The target is a four helix bundle protein from Bacillota.

Target sequence: MAEKKKELHLLRHAELFDDALVTVSAHAPKKFRNNIVHDLQITSENIVKSIFWANEYRQSDIQACLKYTKQAEINIRWMTRRLERARRMQCITPVEELDLGGQLATVEEYFAGWSDSNKKLSEELRQEELRKKNL

Starting nanobody, numbered sequentially along the chain: EVQLVESGGGVVQPGRSLRLSCAASGFTFSNPSDHWVRQAPGKGLEWIGNIDSGGSTDYNPSLKSLVTISRDDSTNTLYLQMNSLRAEDTAIYYCARVARYEGGFVARVYWGKGTLVTVSS

A model of the two together, with the target as the first chain:
């Protein structure tokens, strides 16, 4: 129950971040729509998708779960750099960057706990498999 | 515990200058970027400017000639100097710090509670 509750909160925060990012970036200059804005939105979508698939595999394929967990981490780290570029190119305002950055930090906070939980589950399954092979 | 506390607000006559301070405490960070933001009555947030970890400043173009941001790293204090104040500069002034906490990979944003500046005859 605690594990499931953390996952629901993380996915919800990632979706809220993505909604805010899409809303804010829609006001960018048209010349940046198909490059900077598209990249920004795809990076955000990949955070959400990676969390979703990691959760879907958590009970059935722990290695796939860990793979998508790592992909989520990579995209969260990359998102910070994409937000800074979007601000430099005036696709978002400095206040918008501060707000989105705060929401992303909330996502990272939930992600850190959930990522650790996924790694612990993988270790528990490995130890249980070793006990079954105790020869 | 992370805290940002603004001070120096109050009532000031038009045409005068005012210096606001923001004292930061409880931080263990690398590469902070510090911001000043204001909110006039009934308005949204307006970015004033920032000072990055290397001491470089950037300003809202509409305010650039009227404001100066500085930071004293030895006291962990951020400053906003405002000159030639006008009634439209009446606002709550906030400081914000963007910094990565050791062990994290996303910068966190920490906000002060704000200090009120009223420009009135």
């Amino acid at each position: 129950m605690a594990e499931k509750k953390k996952e629901l909160h993380l996915l919800r925060h990632a979706e809220l971040f993505d909604d805010a990012l899409v809303t804010v970036s829609a006001h960018a200059p048209k010349k940046f729509r198909n490059n900077i804005v598209h990249d920004l939105q795809i990076t955000s979508e990949n955070i959400v998708k990676s969390i979703f698939w990691a959760n879907e595999y958590r009970q059935s394929d722990i290695q796939a779960c860990l793979k998508y967990t790592k992909q989520a981490e990579i995209n969260i780290r990359w998102m910070t750099r994409r937000l800074e570029r979007a601000r430099r190119m005036q696709c978002i305002t400095p206040v918008e960057e501060l707000d989105l950055g705060g929401q992303l930090a909330t996502v990272e906070e939930y992600f850190a706990g959930w990522s650790d939980s996924n790694k612990k589950l993988s270790e528990e399954l490995r130890q249980e498999e070793l006990r079954k092979k105790n020869l | 515990e992370v805290q940002l506390v603004e001070s120096g607000g109050g009532v000031v006559q038009p045409g005068r200058s005012l210096r606001l301070s923001c004292a930061a405490s409880g931080f263990t960070f690398s590469n902070p970027s510090d911001h000043w933001v204001r909110q006039a009555p009934g308005k949204g947030l307006e970015w004033i400017g920032n000072i990055d970890s290397g001491g470089s400043t950037d300003y809202n173009p509409s305010l650039k000639s009227l404001v100066t941001i500085s930071r004293d790293d030895s006291t962990n204090t951020l400053y906003l100097q405002m000159n030639s104040l006008r009634a439209e500069d009446t606002a709550i002034y906030y400081c914000a710090r963007v910094a990565r906490y050791e062990g994290g990979f996303v910068a966190r944003v920490y906000w002060g509670k704000g200090t009120l500046v009223t420009v009135s005859s």

The structures and binding effects reported here all come from computational predictions, not from measurements.

## Round 1: Ser30 to Asp and Ala107 to Pro

Introducing Ser30 to Asp in CDR1 and Ala107 to Pro in CDR3 is predicted to raise binding. Binder position 30 makes no stable contact with either side chain. Ala107 grazes target Gly101 and Ala105, and proline extends this light contact to Thr80, while binder Val109 loses its packing against target Leu98. Proline may help by stiffening the loop, but the two substitutions are not separated here. Both are carried forward, and this variant becomes the parent, the best design so far.

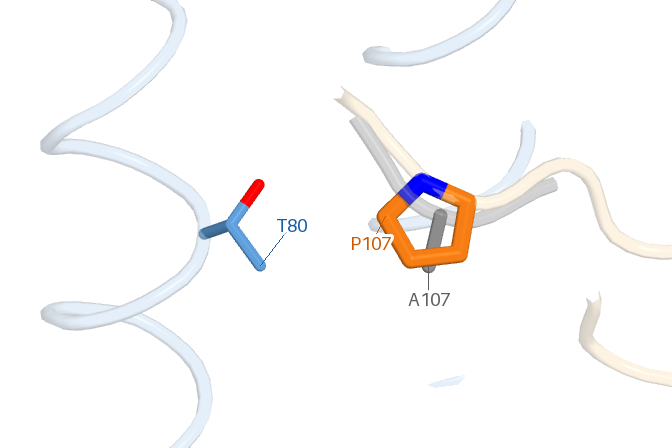
Ala107 to Pro near target Thr80, with the old side chain in gray, the new one in orange and the target residue in blue. In every panel, a dashed line is a polar contact in that particular model; some don't hold up in repeat predictions, and the text doesn't count them.

## Round 2: Phe105 to Leu and Arg108 to Phe

The variant combining Phe105 to Leu and Arg108 to Phe, both in CDR3, is modelled as a severely compromised binder. Leucine keeps contact with target Glu73, Ile76 and Glu108 and exchanges Arg77 for Phe111. At binder position 108, phenylalanine still lies against target Ala105 but cannot form arginine's salt bridge to Glu109. That lost charge pair is a plausible cause, although this round alone cannot assign the effect. The parent is retained.

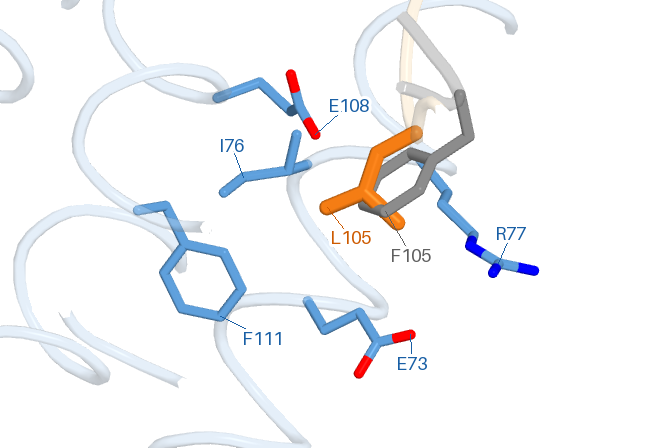
Phe105 to Leu, with target Glu73, Ile76, Arg77, Glu108 and Phe111.

## Round 3: Val109 to Tyr

The Val109 to Tyr variant is predicted to be a worse binder than the parent. This CDR3 valine rests against target Gly102, and tyrosine reaches Leu98 and Gly101 as well. However, binder framework residue Val37 loses contact with target Val95, suggesting that the bulky ring disturbs the neighbouring fit. Valine stays.

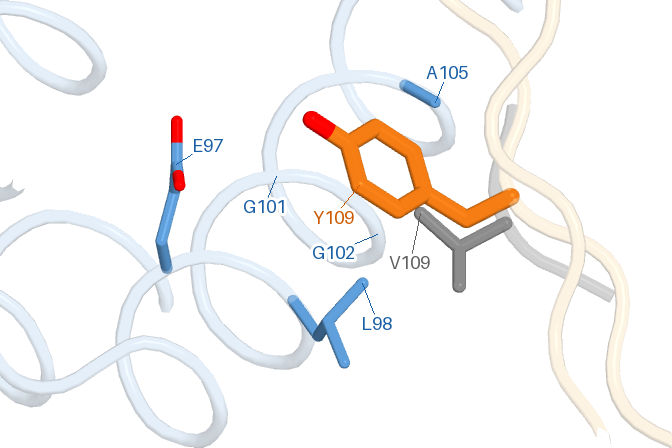
Val109 to Tyr, with target Glu97, Leu98, Gly101, Gly102 and Ala105.

## Round 4: Val106 to Asn

With Val106 to Asn in CDR3, predicted binding weakens sharply. Valine sits against target Leu104, Ala105 and Glu108. Asparagine keeps the backbone hydrogen bond to Glu108 but replaces the packing with hydrogen bonds to target Thr80 and the backbone of Ile76. Binder Val109 also regains target Leu98. The new bonds probably fail to repay the lost nonpolar contact and the cost of removing water from an amide. The parent is unchanged.

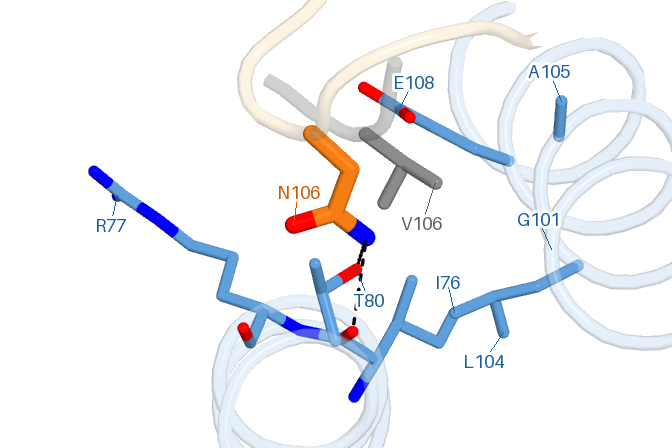
Val106 to Asn, with target Ile76, Arg77, Thr80, Gly101, Leu104, Ala105 and Glu108.

## Round 5: Val106 to Tyr

Introducing Val106 to Tyr is expected to lower binding greatly. The tyrosine cannot be placed reliably, so there are no new contacts to compare with those of valine. Together with the asparagine result, this suggests that the space beside target Leu104 and Ala105 suits a compact, nonpolar side chain. Val106 is kept.

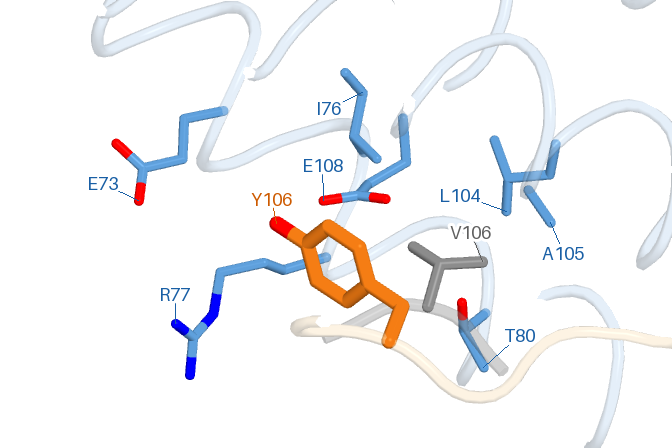
Val106 to Tyr, with target Glu73, Ile76, Arg77, Thr80, Leu104, Ala105 and Glu108.

## Round 6: Phe105 to Glu

The Phe105 to Glu variant behaves as a compromised binder in the predictions. Glutamate forms a salt bridge with target Arg77 and preserves the backbone hydrogen bond to Glu108, but gives up the ring's packing against Glu73, Ile76 and Glu108. A charge pair appears to be a poor trade for that coverage, particularly near the target's own glutamates. The substitution is dropped.

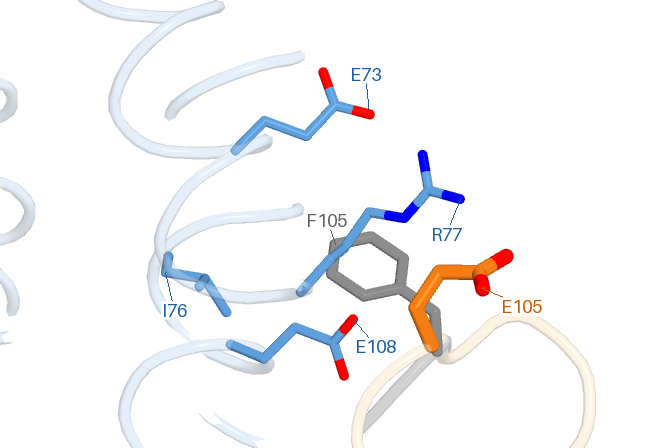
Phe105 to Glu, with target Glu73, Ile76, Arg77 and Glu108.

## Round 7: His35 to Met

The His35 to Met variant, altered in CDR1, is computed to be a far worse binder than the parent. Both side chains lie against target Leu98, and binder Val109 gains contact with that same leucine. These contacts do not explain the loss. Histidine is retained.

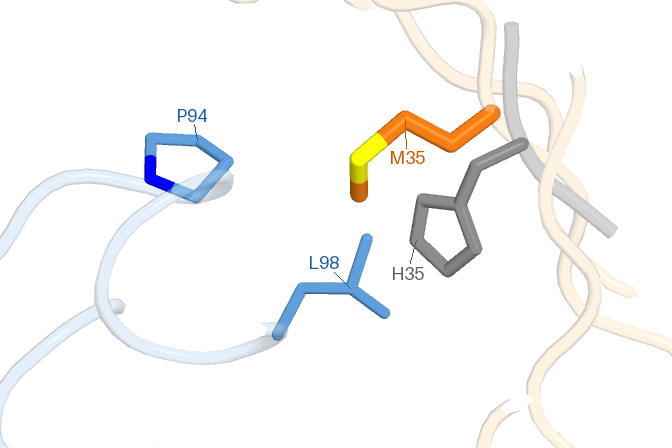
His35 to Met, with target Pro94 and Leu98.

## Round 8: Phe105 to Leu

With Phe105 to Leu alone, predicted binding improves. Leucine keeps the packing against target Glu73, Arg77 and Glu108 and the backbone hydrogen bond to Glu108, while trading Ile76 for Phe111. A branched hydrophobic side chain may fit this helical surface better than a flat ring. The variant becomes the parent.

It differs from the round 2 variant only at binder position 108, so the large loss there traces to Arg108 to Phe. A useful substitution can thus be hidden by its partner.

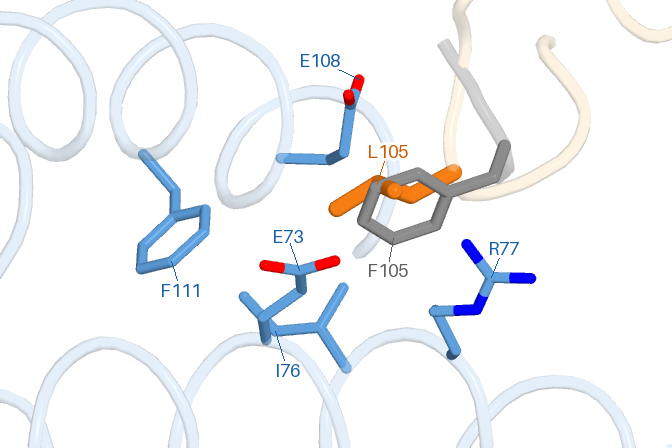
Phe105 to Leu, with target Glu73, Ile76, Arg77, Glu108 and Phe111.

## Round 9: Phe29 to Tyr

Introducing Phe29 to Tyr is predicted to leave binding essentially intact. Neither side chain at this CDR1 position makes a lasting contact with the target, so the added hydroxyl has no evident partner there. The parent keeps phenylalanine.

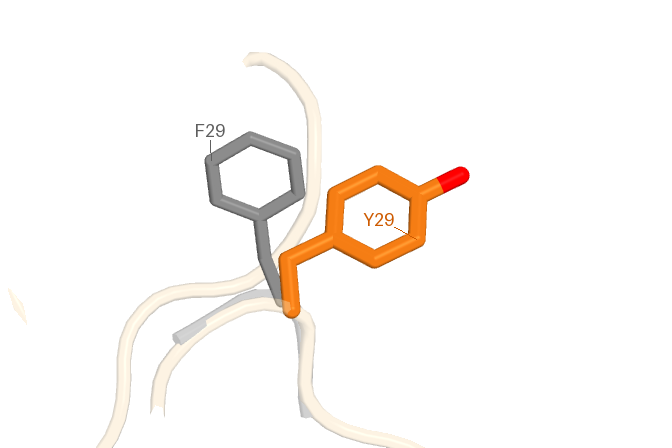
Phe29 to Tyr, with no target residue close enough to be drawn.

## Round 10: Tyr101 to His

The Tyr101 to His variant is modelled as roughly equivalent to the parent. Tyrosine at this CDR3 position has no consistent target contact, and histidine only brushes target Glu108, apparently too lightly to matter. The substitution is not carried forward.

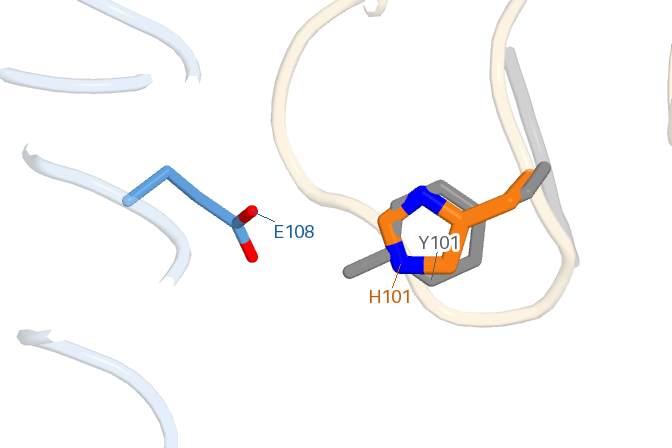
Tyr101 to His, with target Glu108.

## Round 11: Pro107 to Leu and Val109 to Leu

The variant with Pro107 to Leu and Val109 to Leu is predicted to be a far worse binder than the parent. In the parent, Pro107 rests against target Thr80 and Val109 against target Gly102. Neither leucine can be positioned with confidence. Added bulk or the loss of proline's backbone restraint could be responsible, but the two substitutions cannot be separated here. Both are discarded.

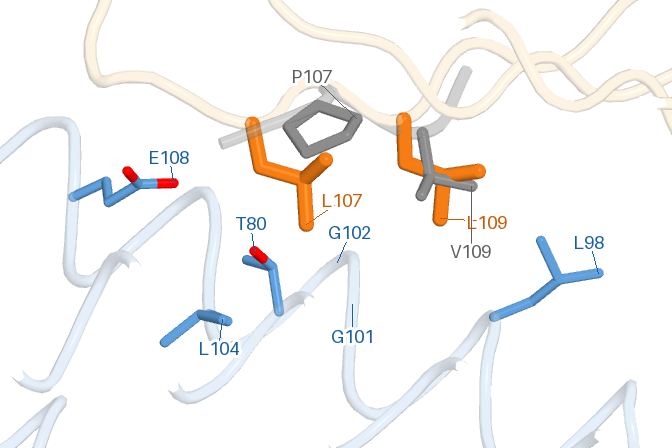
Pro107 to Leu and Val109 to Leu, with target Thr80, Leu98, Gly101, Gly102, Leu104 and Glu108.

## Round 12: Gly104 to Tyr

With Gly104 to Tyr in CDR3, computed binding improves. Tyrosine, like glycine, only skims target Glu108. The contacts change nearby: binder Val106 recovers a backbone hydrogen bond to Glu108 that the round 8 parent lacks, and binder Leu105 loses contact with target Arg77. Replacing a flexible glycine may therefore act through the shape of the loop more than through direct contact. This variant becomes the parent.

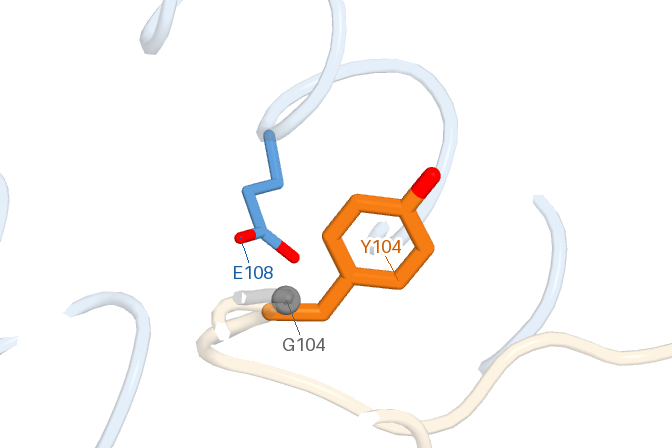
Gly104 to Tyr, with target Glu108.

## Round 13: Tyr104 to Arg

Introducing Tyr104 to Arg is expected to leave binding about the same. Arginine turns a marginal contact with target Glu108 into a salt bridge, while binder Val106 loses its backbone hydrogen bond to that residue. The changes may offset each other, or either side chain may restrain the loop better than glycine does. Tyrosine stays.

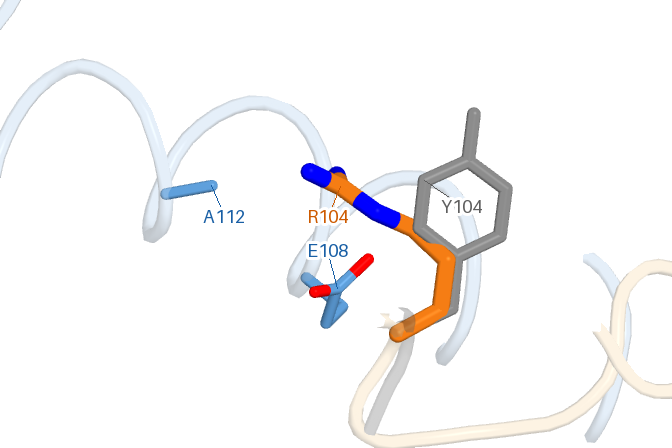
Tyr104 to Arg, with target Glu108 and Ala112.

## Round 14: Phe29 to Tyr and Asn31 to Asp

The variant combining Phe29 to Tyr and Asn31 to Asp behaves much like the parent in the predictions. Neither CDR1 position engages the target consistently, before or after. A salt bridge appears elsewhere, between binder Arg100 and target Glu84, but brings no evident net benefit. Neither substitution is kept.

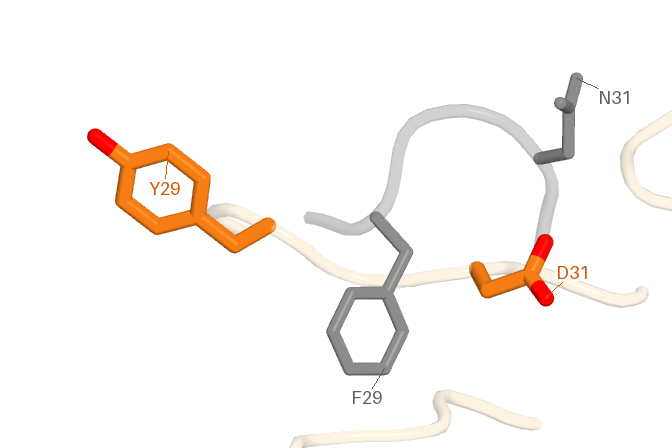
Phe29 to Tyr and Asn31 to Asp, with no target residue near enough to be shown.

## Round 15: Val109 to Leu

The Val109 to Leu variant is modelled as a worse binder than the parent. Valine now lies against target Gly101 and Gly102. Leucine keeps Gly102 but exchanges Gly101 for Leu98, and binder Tyr104 settles against target Glu108. Both leucine and tyrosine fare worse at position 109, which suggests that a short side chain best allows close approach to these glycines. Valine is retained.

The loss is smaller than in round 11, hinting that Pro107 to Leu adds its own cost, although the parents differ.

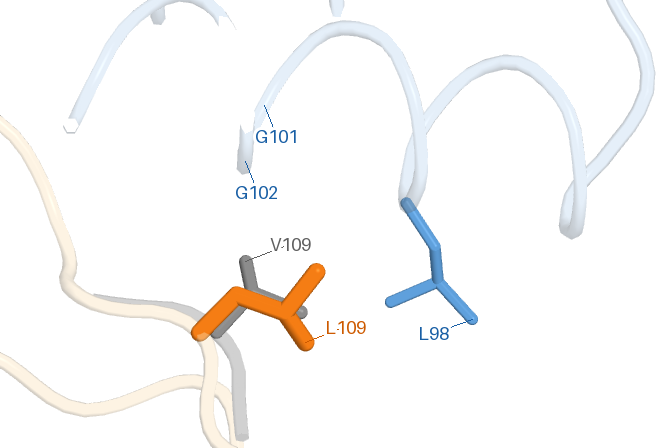
Val109 to Leu, with target Leu98, Gly101 and Gly102.

## Round 16: Asp30 to Ser and Tyr104 to Gly

With Asp30 to Ser and Tyr104 to Gly, both returns to starting residues, predicted binding weakens. Position 30 still has no stable contact, and position 104 still grazes target Glu108. Binder Leu105 regains target Arg77, but Val106 loses its backbone hydrogen bond to target Glu108 and Arg108 loses its packing against target Ala105. This largely mirrors round 12 and points to the glycine, leaving the role of Asp30 unresolved. The parent is retained.

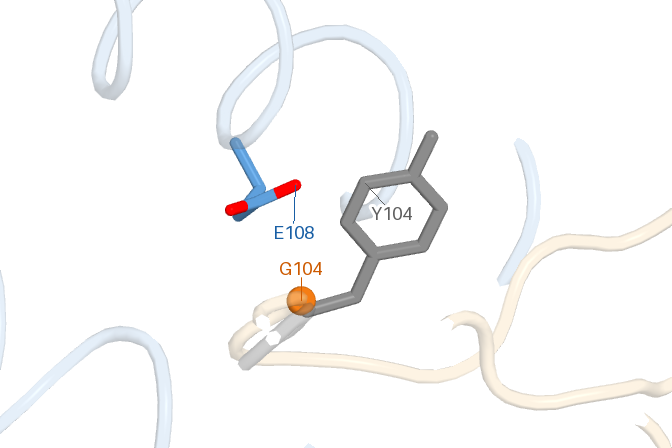
Tyr104 to Gly, with target Glu108.

## The final design and what the target favors

The best design is the round 12 variant, which carries Ser30 to Asp, Gly104 to Tyr, Phe105 to Leu and Ala107 to Pro. It is predicted to bind far better than the starting nanobody, and its interface is modelled with confidence.

Final sequence: EVQLVESGGGVVQPGRSLRLSCAASGFTFDNPSDHWVRQAPGKGLEWIGNIDSGGSTDYNPSLKSLVTISRDDSTNTLYLQMNSLRAEDTAIYYCARVARYEGYLVPRVYWGKGTLVTVSS

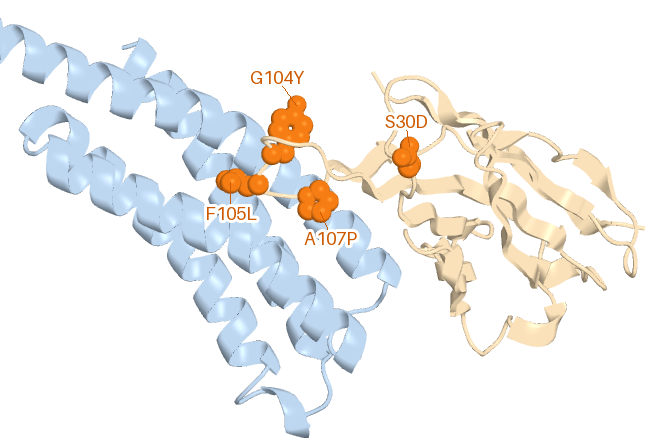
The whole final complex, with the target in pale blue, the binder in pale orange and the side chains that differ from the start as orange spheres.

The predictions favor a CDR3 that fits closely against the target helices through binder positions 105 to 109. Position 105 suits a hydrophobic side chain, preferably leucine, which in the final model meets target Glu73, Ile76, Glu108 and Phe111. Position 106 suits a compact valine against target Ile76, Leu104, Ala105 and Glu108, and both positions form backbone hydrogen bonds to Glu108. Binder Pro107 rests on target Thr80. Arginine is favored at binder position 108, where it pairs with target Glu108 and Glu109, and valine at position 109, over target Gly101 and Gly102. Just before this stretch, tyrosine or arginine serves better than glycine at position 104.

A second patch completes the modelled interface. Binder His35 and Trp111 contact target Leu98, while framework Val37, Leu45 and Trp47 cover target Val95, with Trp47 also reaching Pro94. Of these binder residues only His35 is varied, and histidine is strongly preferred to methionine.

The predictions disfavor a negative charge at binder position 105, polar or bulky side chains at 106, an aromatic replacement for Arg108 and larger side chains at 109. They give little reason to alter positions 29, 31 or 101, and they do not reward a new hydrogen bond or salt bridge that comes at the expense of close nonpolar packing.